# Side-chain replacements in an antibody Fv against a Micromonosporaceae SH3 domain-containing protein

The surface this antibody covers is made mostly of strands, with a short helical turn and a loop alongside, and it mixes exposed aliphatic side chains with several basic ones. It belongs to a histone acetyltransferase Rv0428c-like SH3 domain-containing protein from Micromonosporaceae. Every structure and every effect on binding described here is predicted by computation, not measured.

Target: MLGPQDVGHRVVVRRVVGVRDNRPLLTDALGTLTSITPTDLTIRTEAGQLTIARRSVVAAKRVPPPPQRRPGRG

Starting Fv: VH: EVQLVESGGGLIQPGGSLRLSCAASGLTFSNYDMHWVRQAPGKGLEWVSVLTKDGSTYYADSVKGRFTISRNNSKNTLYLQMNSLRAEDTAIYYCARDNKNILLSWGQGTLVTVSS VL: DIQMTQSPSSVSASVGDRVTITCRASQGGFQARAWYQQKPGKAPQLLIYATYYLNSGVPPRFSGSGSGTDFTLTITSLQPEDFASYYCQQTHWDPPSTFGGGTKVEIK

The predicted pose of the binder on its target:
């Protein structure tokens, strides 16, 4: 699903992060896709840059931009 | 331990209706996407429907408009209402728990036979 | 949606044989595969997730690999308990979650 054409777009990536109680642990990472290599994805999240091994990826897709906040300087 | 137990299968004539139940223990339904998957005798697995944890429903084209997936969270039970049944709906029906696109837990299935 | 073609549809093999099952998708991408084992008269059980990872309790003679459109399940030394049907599944973010047609592994 994700390829070079998705760089610069907002994405969500579901990946394996471990095993707990003999069950796979999966999380979703949300952010802007900044690079793709044969082995890794790099996503800029609100918490900073996150590098995800492609081997760990279960599914991924583009998502719409976040809703614009109503006017107000916060 | 997660257990899923299907019930409500049986013999029904074409055009009839049947409601399947899947009772769960060891999990809270509202935390998971729940699926129905069927298997015709001697055939492979066919995905039928999903009810997502946020309440969205999706159906295979072969059952759209005839089947309705639902749940009762207080009874921890998933349902599949099957209307306008056809011979090709004959199958063992499994419920399965999705954990982020992986079907980790399956029930033992309940047989639906649609025949004159 | 993505159609998945699984081959062979059946294979006759002996204990100790190496068996390879392929799952080909109509479109490529980052989509991982899950593999399920179904013994006669039983419900399917998860064998492999995220293309490569063995579910807990699955012996190491099972392995998964693949990329793009072509994915494989390999049993490196077939045991009596491995005579079963095997199904690949695309783990796409959005429904439907489709299965391959299955491969029946039978004793020769």
């Amino acid at each position: 699903m994700l390829g070079p054409q998705d760089v610069g777009h907002r994405v969500v990536v579901r990946r394996v992060v471990g095993v707990r109680d003999n069950r796979p642990l999966l999380t979703d990472a949300l952010g802007t896709l900044t690079s793709i290599t044969p082995t890794d994805l790099t996503i800029r999240t609100e918490a900073g840059q996150l590098t995800i091994a492609r081997r760990s990826v279960v599914a991924a897709k583009r998502v719409p931009p976040p809703p614009q906040r109503r006017p107000g300087r916060g | 331990e997660v257990q899923l137990v299907e019930s409500g299968g049986g013999l029904i004539q074409p055009g009839g209706s049947l409601r399947l139940s899947c009772a769960a223990s060891g999990l809270t339904f509202s935390n998971y996407d729940m699926h129905w998957v069927r298997q015709a005798p001697g055939k492979g697995l066919e995905w039928v429907s999903v009810l997502t944890k946020d309440g969205s429903t999706y159906y295979a084209d072969s059952v759209k408009g005839r089947f309705t997936i639902s749940r009762n969270n207080s009874k921890n039970t998933l349902y599949l209402q099957m209307n306008s049944l056809r011979a090709e709906d004959t199958a063992i029906y499994y419920c399965a728990r999705d954990n982020k696109n992986i079907l980790l837990s399956w029930g033992q299935g309940t047989l639906v036979t649609v025949s004159s | 949606d993505i159609q998945m073609t699984q081959s062979p549809s059946s294979v006759s093999a002996s204990v100790g044989d190496r068996v390879t099952i392929t799952c080909r998708a109509s479109q490529g991408g980052f989509q991982a595969r899950a593999w399920y084992q179904q013994k006669p008269g039983k419900a399917p059980q998860l064998l492999i997730y995220a293309t490569y990872y063995l579910n807990s309790g699955v012996p190491p003679r099972f392995s998964g690999s693949g990329s793009g459109t072509d994915f494989t399940l390999t049993i490196t030394s077939l045991q009596p308990e491995d005579f079963a049907s095997y199904y690949c599944q695309q783990t796409h973010w959005d429904p439907p979650s489709t299965f391959g047609g299955g491969t029946k592994v039978e004793i020769k």

Numbering runs sequentially along each chain rather than by an antibody scheme. Antibody residues are marked VH or VL, and unmarked residues are the target's.

At the start, CDR-H3 lies over R14, P24 and L26, and VH K100 forms a salt bridge with D28. CDR-L1 meets the strand at V58, while CDR-L2 touches V16, N22, R55 and S56. In CDR-L3, VL W93 spans the surface from V12 to K61, and VL D94 pairs with K61. Each mutant is built on the incumbent, the best design so far, and compared with it.

1. With VH I102N and VL G29N, predicted affinity is much lower. VH I102 in CDR-H3 rests on L26, whereas VL G29 in CDR-L1 only grazes M1. The mutant has no reliable pose, so its contacts are unknown. Putting a polar amide against leucine is a plausible cost, though the glycine may matter too.

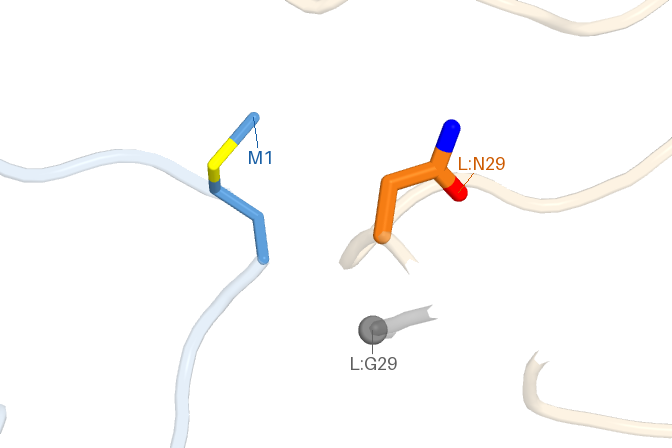
VL G29N near target M1, with the mutant laid onto the incumbent's pose, the old side chain gray, the new one orange and target residues blue. In every panel, a dashed line is a polar contact in that particular model; a bond that most other predictions lack is treated as absent in the text.

2. VL F30M and VL Y52R together lower predicted affinity. In CDR-L1, phenylalanine lies against R54, and methionine extends this to L2, I36, L41, V57 and A60. In CDR-L2, arginine trades the tyrosine's packing on R55 for a hydrogen bond to its backbone. Elsewhere, contacts with P24, S56 and N22 disappear, which may outweigh the local gain.

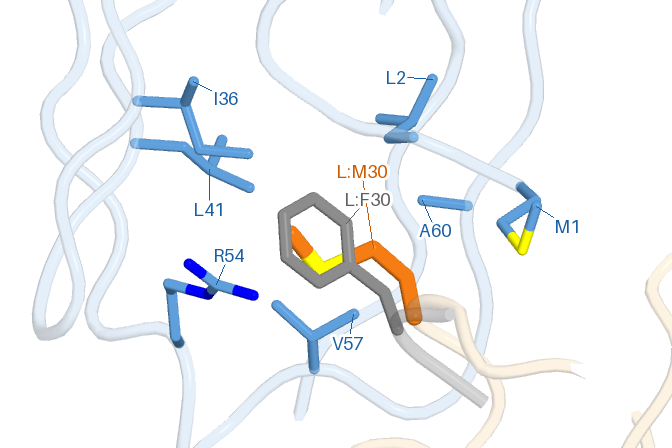
VL F30M among target L2, I36, L41, R54, V57 and A60.

3. The combination of VL G29S, VL A32Y and VL S56Y gives far lower predicted affinity. In the incumbent, VL A32 sits against V58 with a backbone-to-backbone hydrogen bond, and VL S56 hydrogen-bonds to N22. Tyrosine could crowd either site, but no dependable pose emerges to show it.

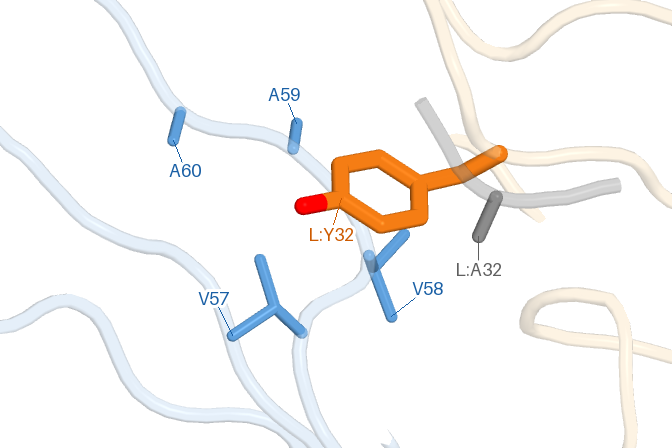
VL A32Y beside target V57, V58, A59 and A60.

4. For VH K100D with VL W93L, predicted affinity is sharply lower, and the binding mode is uncertain. The lysine packs on R14 and L26 and pairs with D28, which aspartate might repel. Leucine probably cannot cover the tryptophan's broad footprint on V12, R14, D28, A59 and K61. Either loss could be responsible.

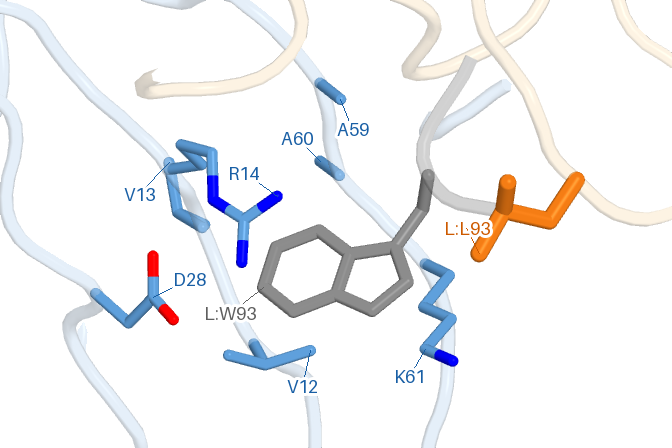
VL W93L, laid onto the incumbent's pose, with target V12, R14, D28, A59 and K61.

5. Introducing VL G28D and VL Y53Q leaves predicted affinity lower. Aspartate, like the glycine before it, scarcely reaches M1. The clearer change is in CDR-L2, where tyrosine covers V16 and S56 but glutamine only brushes R55. VL Q31 gains packing on A59, apparently too little to make up for the ring.

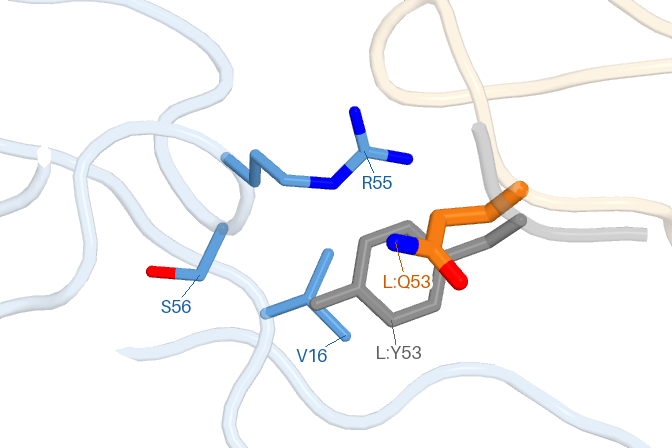
VL Y53Q with target V16, R55 and S56.

6. VH R97Q, VH K100E and VL Y53Q yield a much lower predicted affinity. On paper, the CDR-H3 replacements relieve like-charge encounters, VH R97 with R23 and VH K100 with R14. They also put an acid where the partner of D28 was, while VL Y53Q again removes the ring from V16. Without a trustworthy pose, these effects cannot be separated.

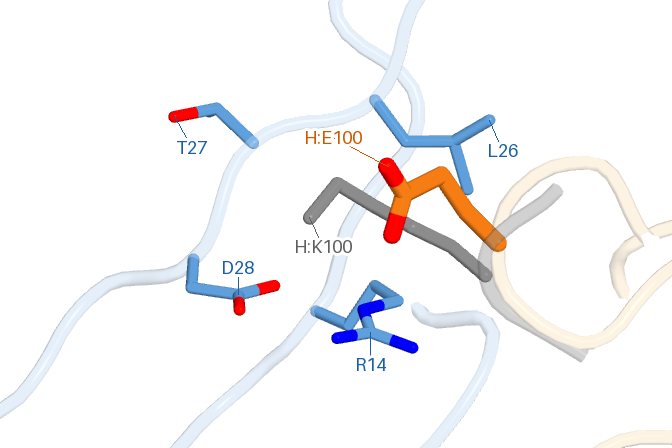
VH K100E near target R14, L26, T27 and D28.

7. With VH N99Y and VH N101M, predicted affinity is higher. Both CDR-H3 asparagines hardly touch the target. The tyrosine packs on L25 and L26 and hydrogen-bonds to the L26 backbone, and the methionine lies against R14, V58 and A59. Larger, less polar side chains seem to fill underused space, although their separate shares are unknown. The gain comes despite loss of the salt bridge between VH K100 and D28. This mutant becomes the incumbent.

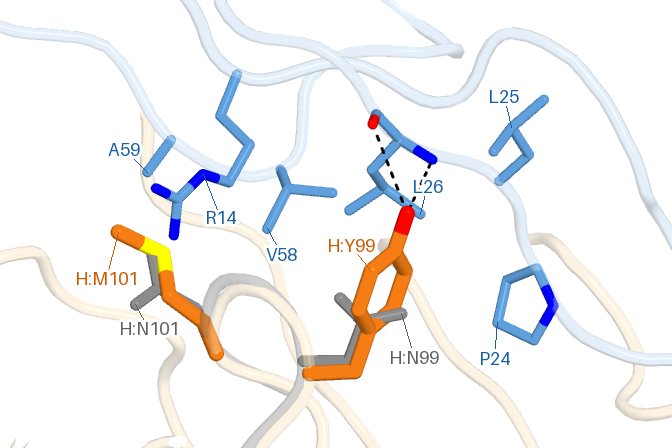
VH N99Y and VH N101M with target R14, P24, L25, L26, V58 and A59.

8. Pairing VH L104E with VL Q31N lowers predicted affinity. At the end of CDR-H3, glutamate gives up the leucine's packing on P24 for a salt bridge with R23. In CDR-L1, asparagine keeps the glutamine's hydrogen bond to the A60 backbone and packs on A59. Meanwhile VH Y99 shifts from L26 toward R23 and P24, suggesting that the new charge pair comes at the expense of the loop's fit.

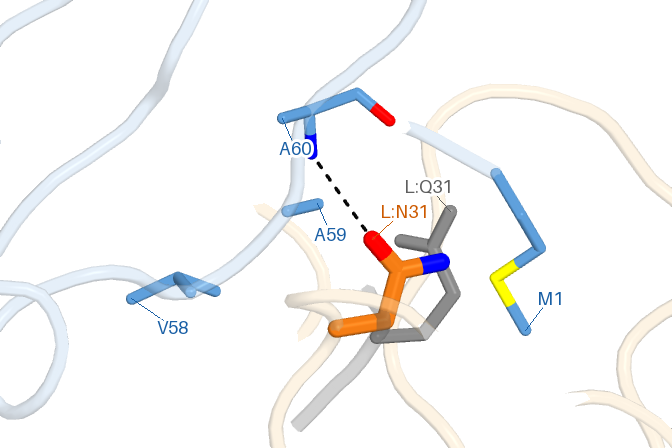
VL Q31N with target M1, V58, A59 and A60.

9. For VH F29L, VH K100M and VL P95G, predicted affinity is higher. Methionine keeps the lysine's packing on R14 and L26, adds T27, and brings no positive charge near R14. That is the most visible explanation, but the replacements in CDR-H1 and CDR-L3, at sites with no steady target contact, could act through loop shape. VL W93 gains A60, while VH M101 leaves V58 and VL F30 leaves L41 and R54. All three replacements pass into the new incumbent.

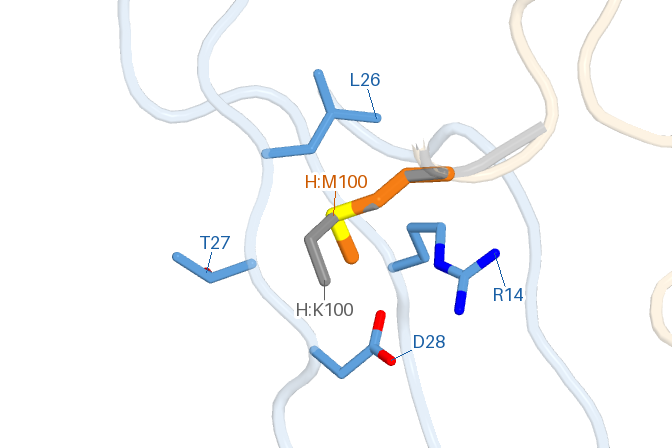
VH K100M with target R14, L26, T27 and D28.

10. VH M100R with VL Q31N makes predicted affinity far lower. Arginine forms a salt bridge with D28, but loses T27 and returns a positive charge to the vicinity of R14. The shorter asparagine gives up the glutamine's packing on A59 and its bond to the A60 backbone. VH Y99 also loses its hydrogen bond to L26, and new VL F30 contacts along V57 to A60 evidently do not compensate.

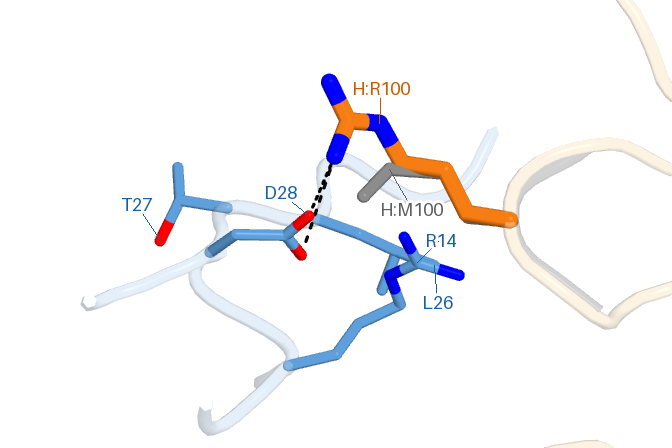
VH M100R with target R14, L26, T27 and D28.

11. When VH M100R is joined by VH L104E and VL H92E, predicted affinity is lower. The arginine pairs with D28 and VH E104 with R23, while VL position 92 has no steady contact before or after. VH Y99 again moves toward R23 and P24, losing its bond to L26, and VH I102 comes off L26. The salt bridges appear to be a poor exchange for that fit.

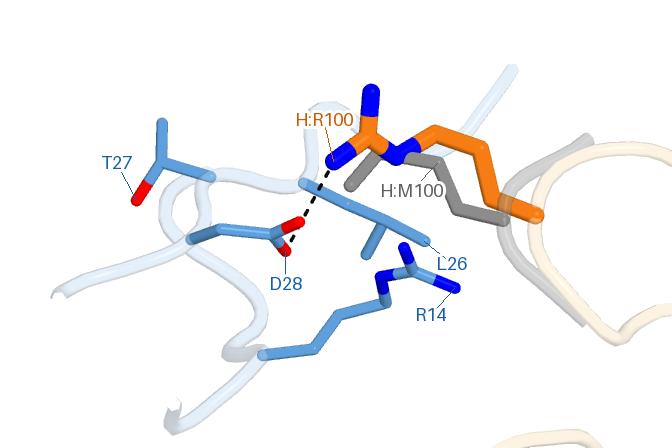
Target R14, L26, T27 and D28 around VH M100R.

12. A mutant carrying VH M100R and VL Y52H has lower predicted affinity. Histidine preserves the tyrosine's packing on R55 and adds a hydrogen bond to its backbone. Arginine bonds to the L26 backbone and pairs with D28. With the rest of the interface intact, its closeness to R14 and the lost packing on T27 are the likeliest costs.

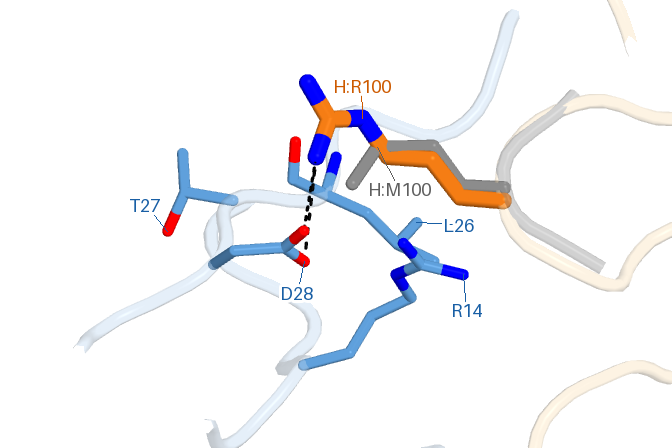
VH M100R beside target R14, L26, T27 and D28.

13. Combining VH M100R, VL Q31N and VL Y52H also gives lower predicted affinity. Arginine again sits between R14 and D28, and histidine holds R55. Asparagine loses the bond to A60, and VH Y99 lets go of L26. The drop is smaller than in mutant 10, which lacks only the histidine, so VL Y52H is not clearly harmful in itself.

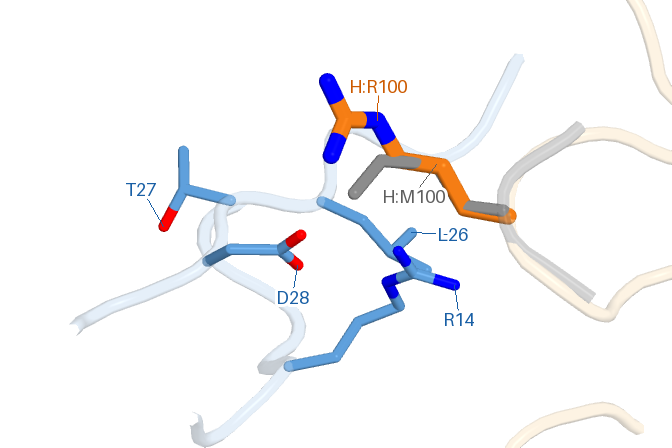
The VH M100R site, with target R14, L26, T27 and D28.

14. With VH I102Y and VL A32N, predicted affinity is markedly lower. Tyrosine still packs on L26, as isoleucine does. Asparagine touches V58 but loses the alanine's backbone-to-backbone hydrogen bond. VH Y99 loses its bond to L26, VH L104 leaves P24, and framework residue VL Y49 leaves V16. Extra bulk at one or both sites may be unseating the Fv.

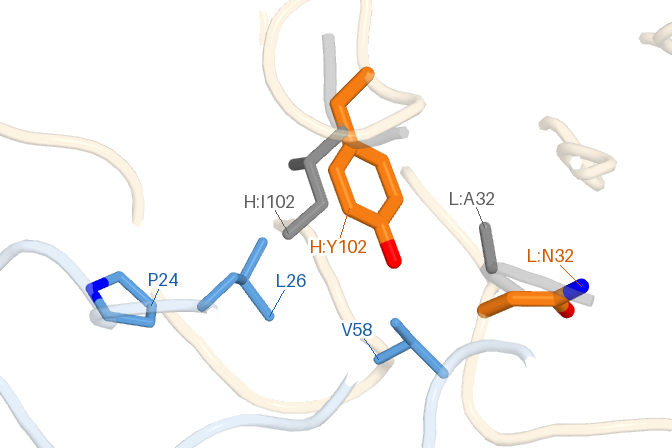
VH I102Y and VL A32N with target P24, L26 and V58.

15. Together, VH M100R, VH L104E and VL Y52H make predicted affinity much lower. Glutamate pairs with R23 and histidine hydrogen-bonds to R55, but arginine stays close to R14 with no bridge to D28. VH Y99 leaves L26, and VH M101 leaves R14. This mutant differs from mutant 12 only by VH L104E and fares worse, which points to a cost for glutamate in this setting.

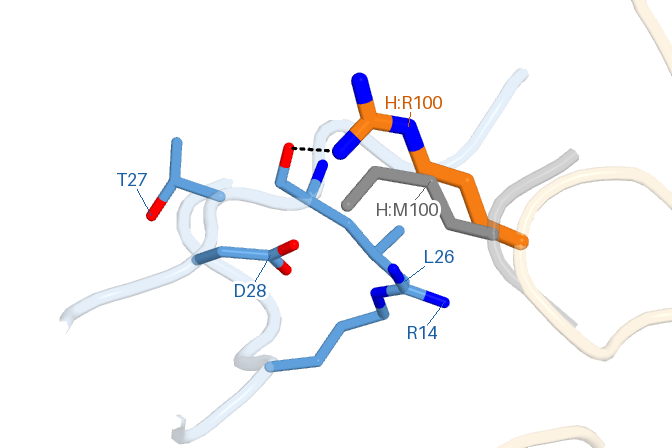
VH M100R near target R14, L26, T27 and D28.

16. VH Y99W, VH M101D and VH I102F produce far lower predicted affinity, and the complex cannot be placed with confidence. In the incumbent, the tyrosine and isoleucine hold L26, and the methionine covers R14 and A59. Bulkier rings may not fit around L26, and aspartate offers little nonpolar surface, even if its charge complements R14.

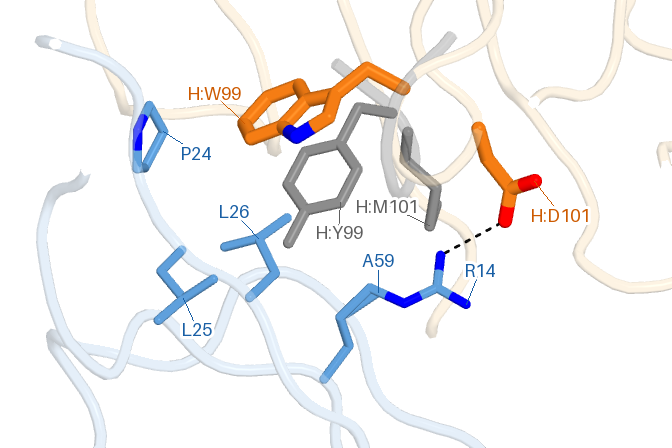
VH Y99W and VH M101D with target R14, P24, L25, L26 and A59.

17. For VL G29F with VL W93N, predicted affinity is greatly reduced, and no reliable pose is found. The glycine barely reaches M1, whereas the tryptophan covers V12, R14, D28 and A59 through K61. Losing that broad ring is the likelier cause, in keeping with mutant 4, though every mutant altering VL G29 also loses its pose.

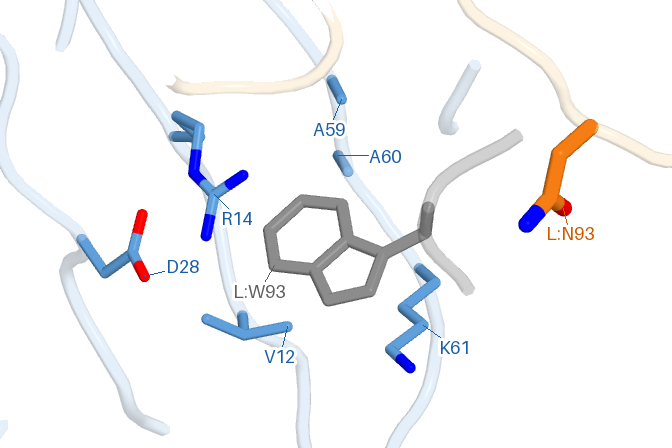
VL W93N, laid onto the incumbent's pose, with target V12, R14, D28, A59, A60 and K61.

The best design overall is mutant 9, which carries VH F29L, VH N99Y, VH K100M, VH N101M and VL P95G. Its predicted affinity is far higher than that of the starting Fv, and its interface is modelled with confidence.

Final Fv: VH: EVQLVESGGGLIQPGGSLRLSCAASGLTLSNYDMHWVRQAPGKGLEWVSVLTKDGSTYYADSVKGRFTISRNNSKNTLYLQMNSLRAEDTAIYYCARDYMMILLSWGQGTLVTVSS VL: DIQMTQSPSSVSASVGDRVTITCRASQGGFQARAWYQQKPGKAPQLLIYATYYLNSGVPPRFSGSGSGTDFTLTITSLQPEDFASYYCQQTHWDGPSTFGGGTKVEIK

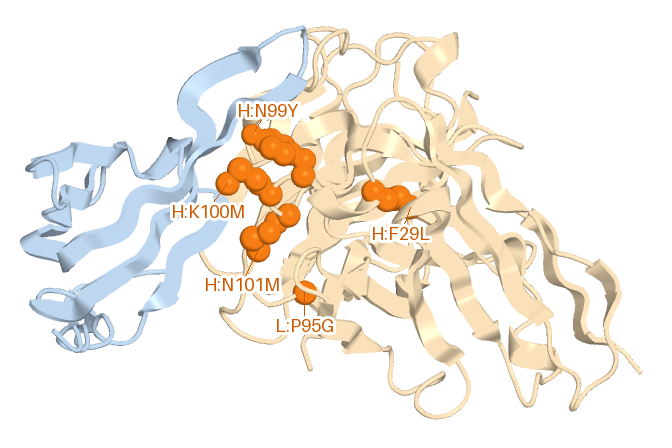
The final complex, with the target pale blue, the Fv pale orange and side chains that differ from the start shown as orange spheres.

For this target, the predictions favor an uncharged, largely nonpolar CDR-H3 tip over R14, P24, L26 and A59. That means tyrosine at VH 99, bonded to the L26 backbone, methionines at VH 100 and 101, and aliphatic side chains at VH 102 and 104. In the light chain, they favor tryptophan at VL 93 across the strands and tyrosine at VL 53 over V16. A small alanine at VL 32 and glutamine at VL 31 keep hydrogen bonds to the backbones of V58 and A60. VL Y49 on V16 and P24 and the salt bridge from VL D94 to K61 persist, but neither position is varied.

The predictions disfavor either charge at VH 100, trading the packing on P24 for a salt bridge to R23, shrinking VL W93 or VL Y53, and enlarging VL A32. Since every mutant combines replacements, these preferences are inferred from patterns. The clearest is that close packing and backbone hydrogen bonds serve modelled binding better here than added charge pairs.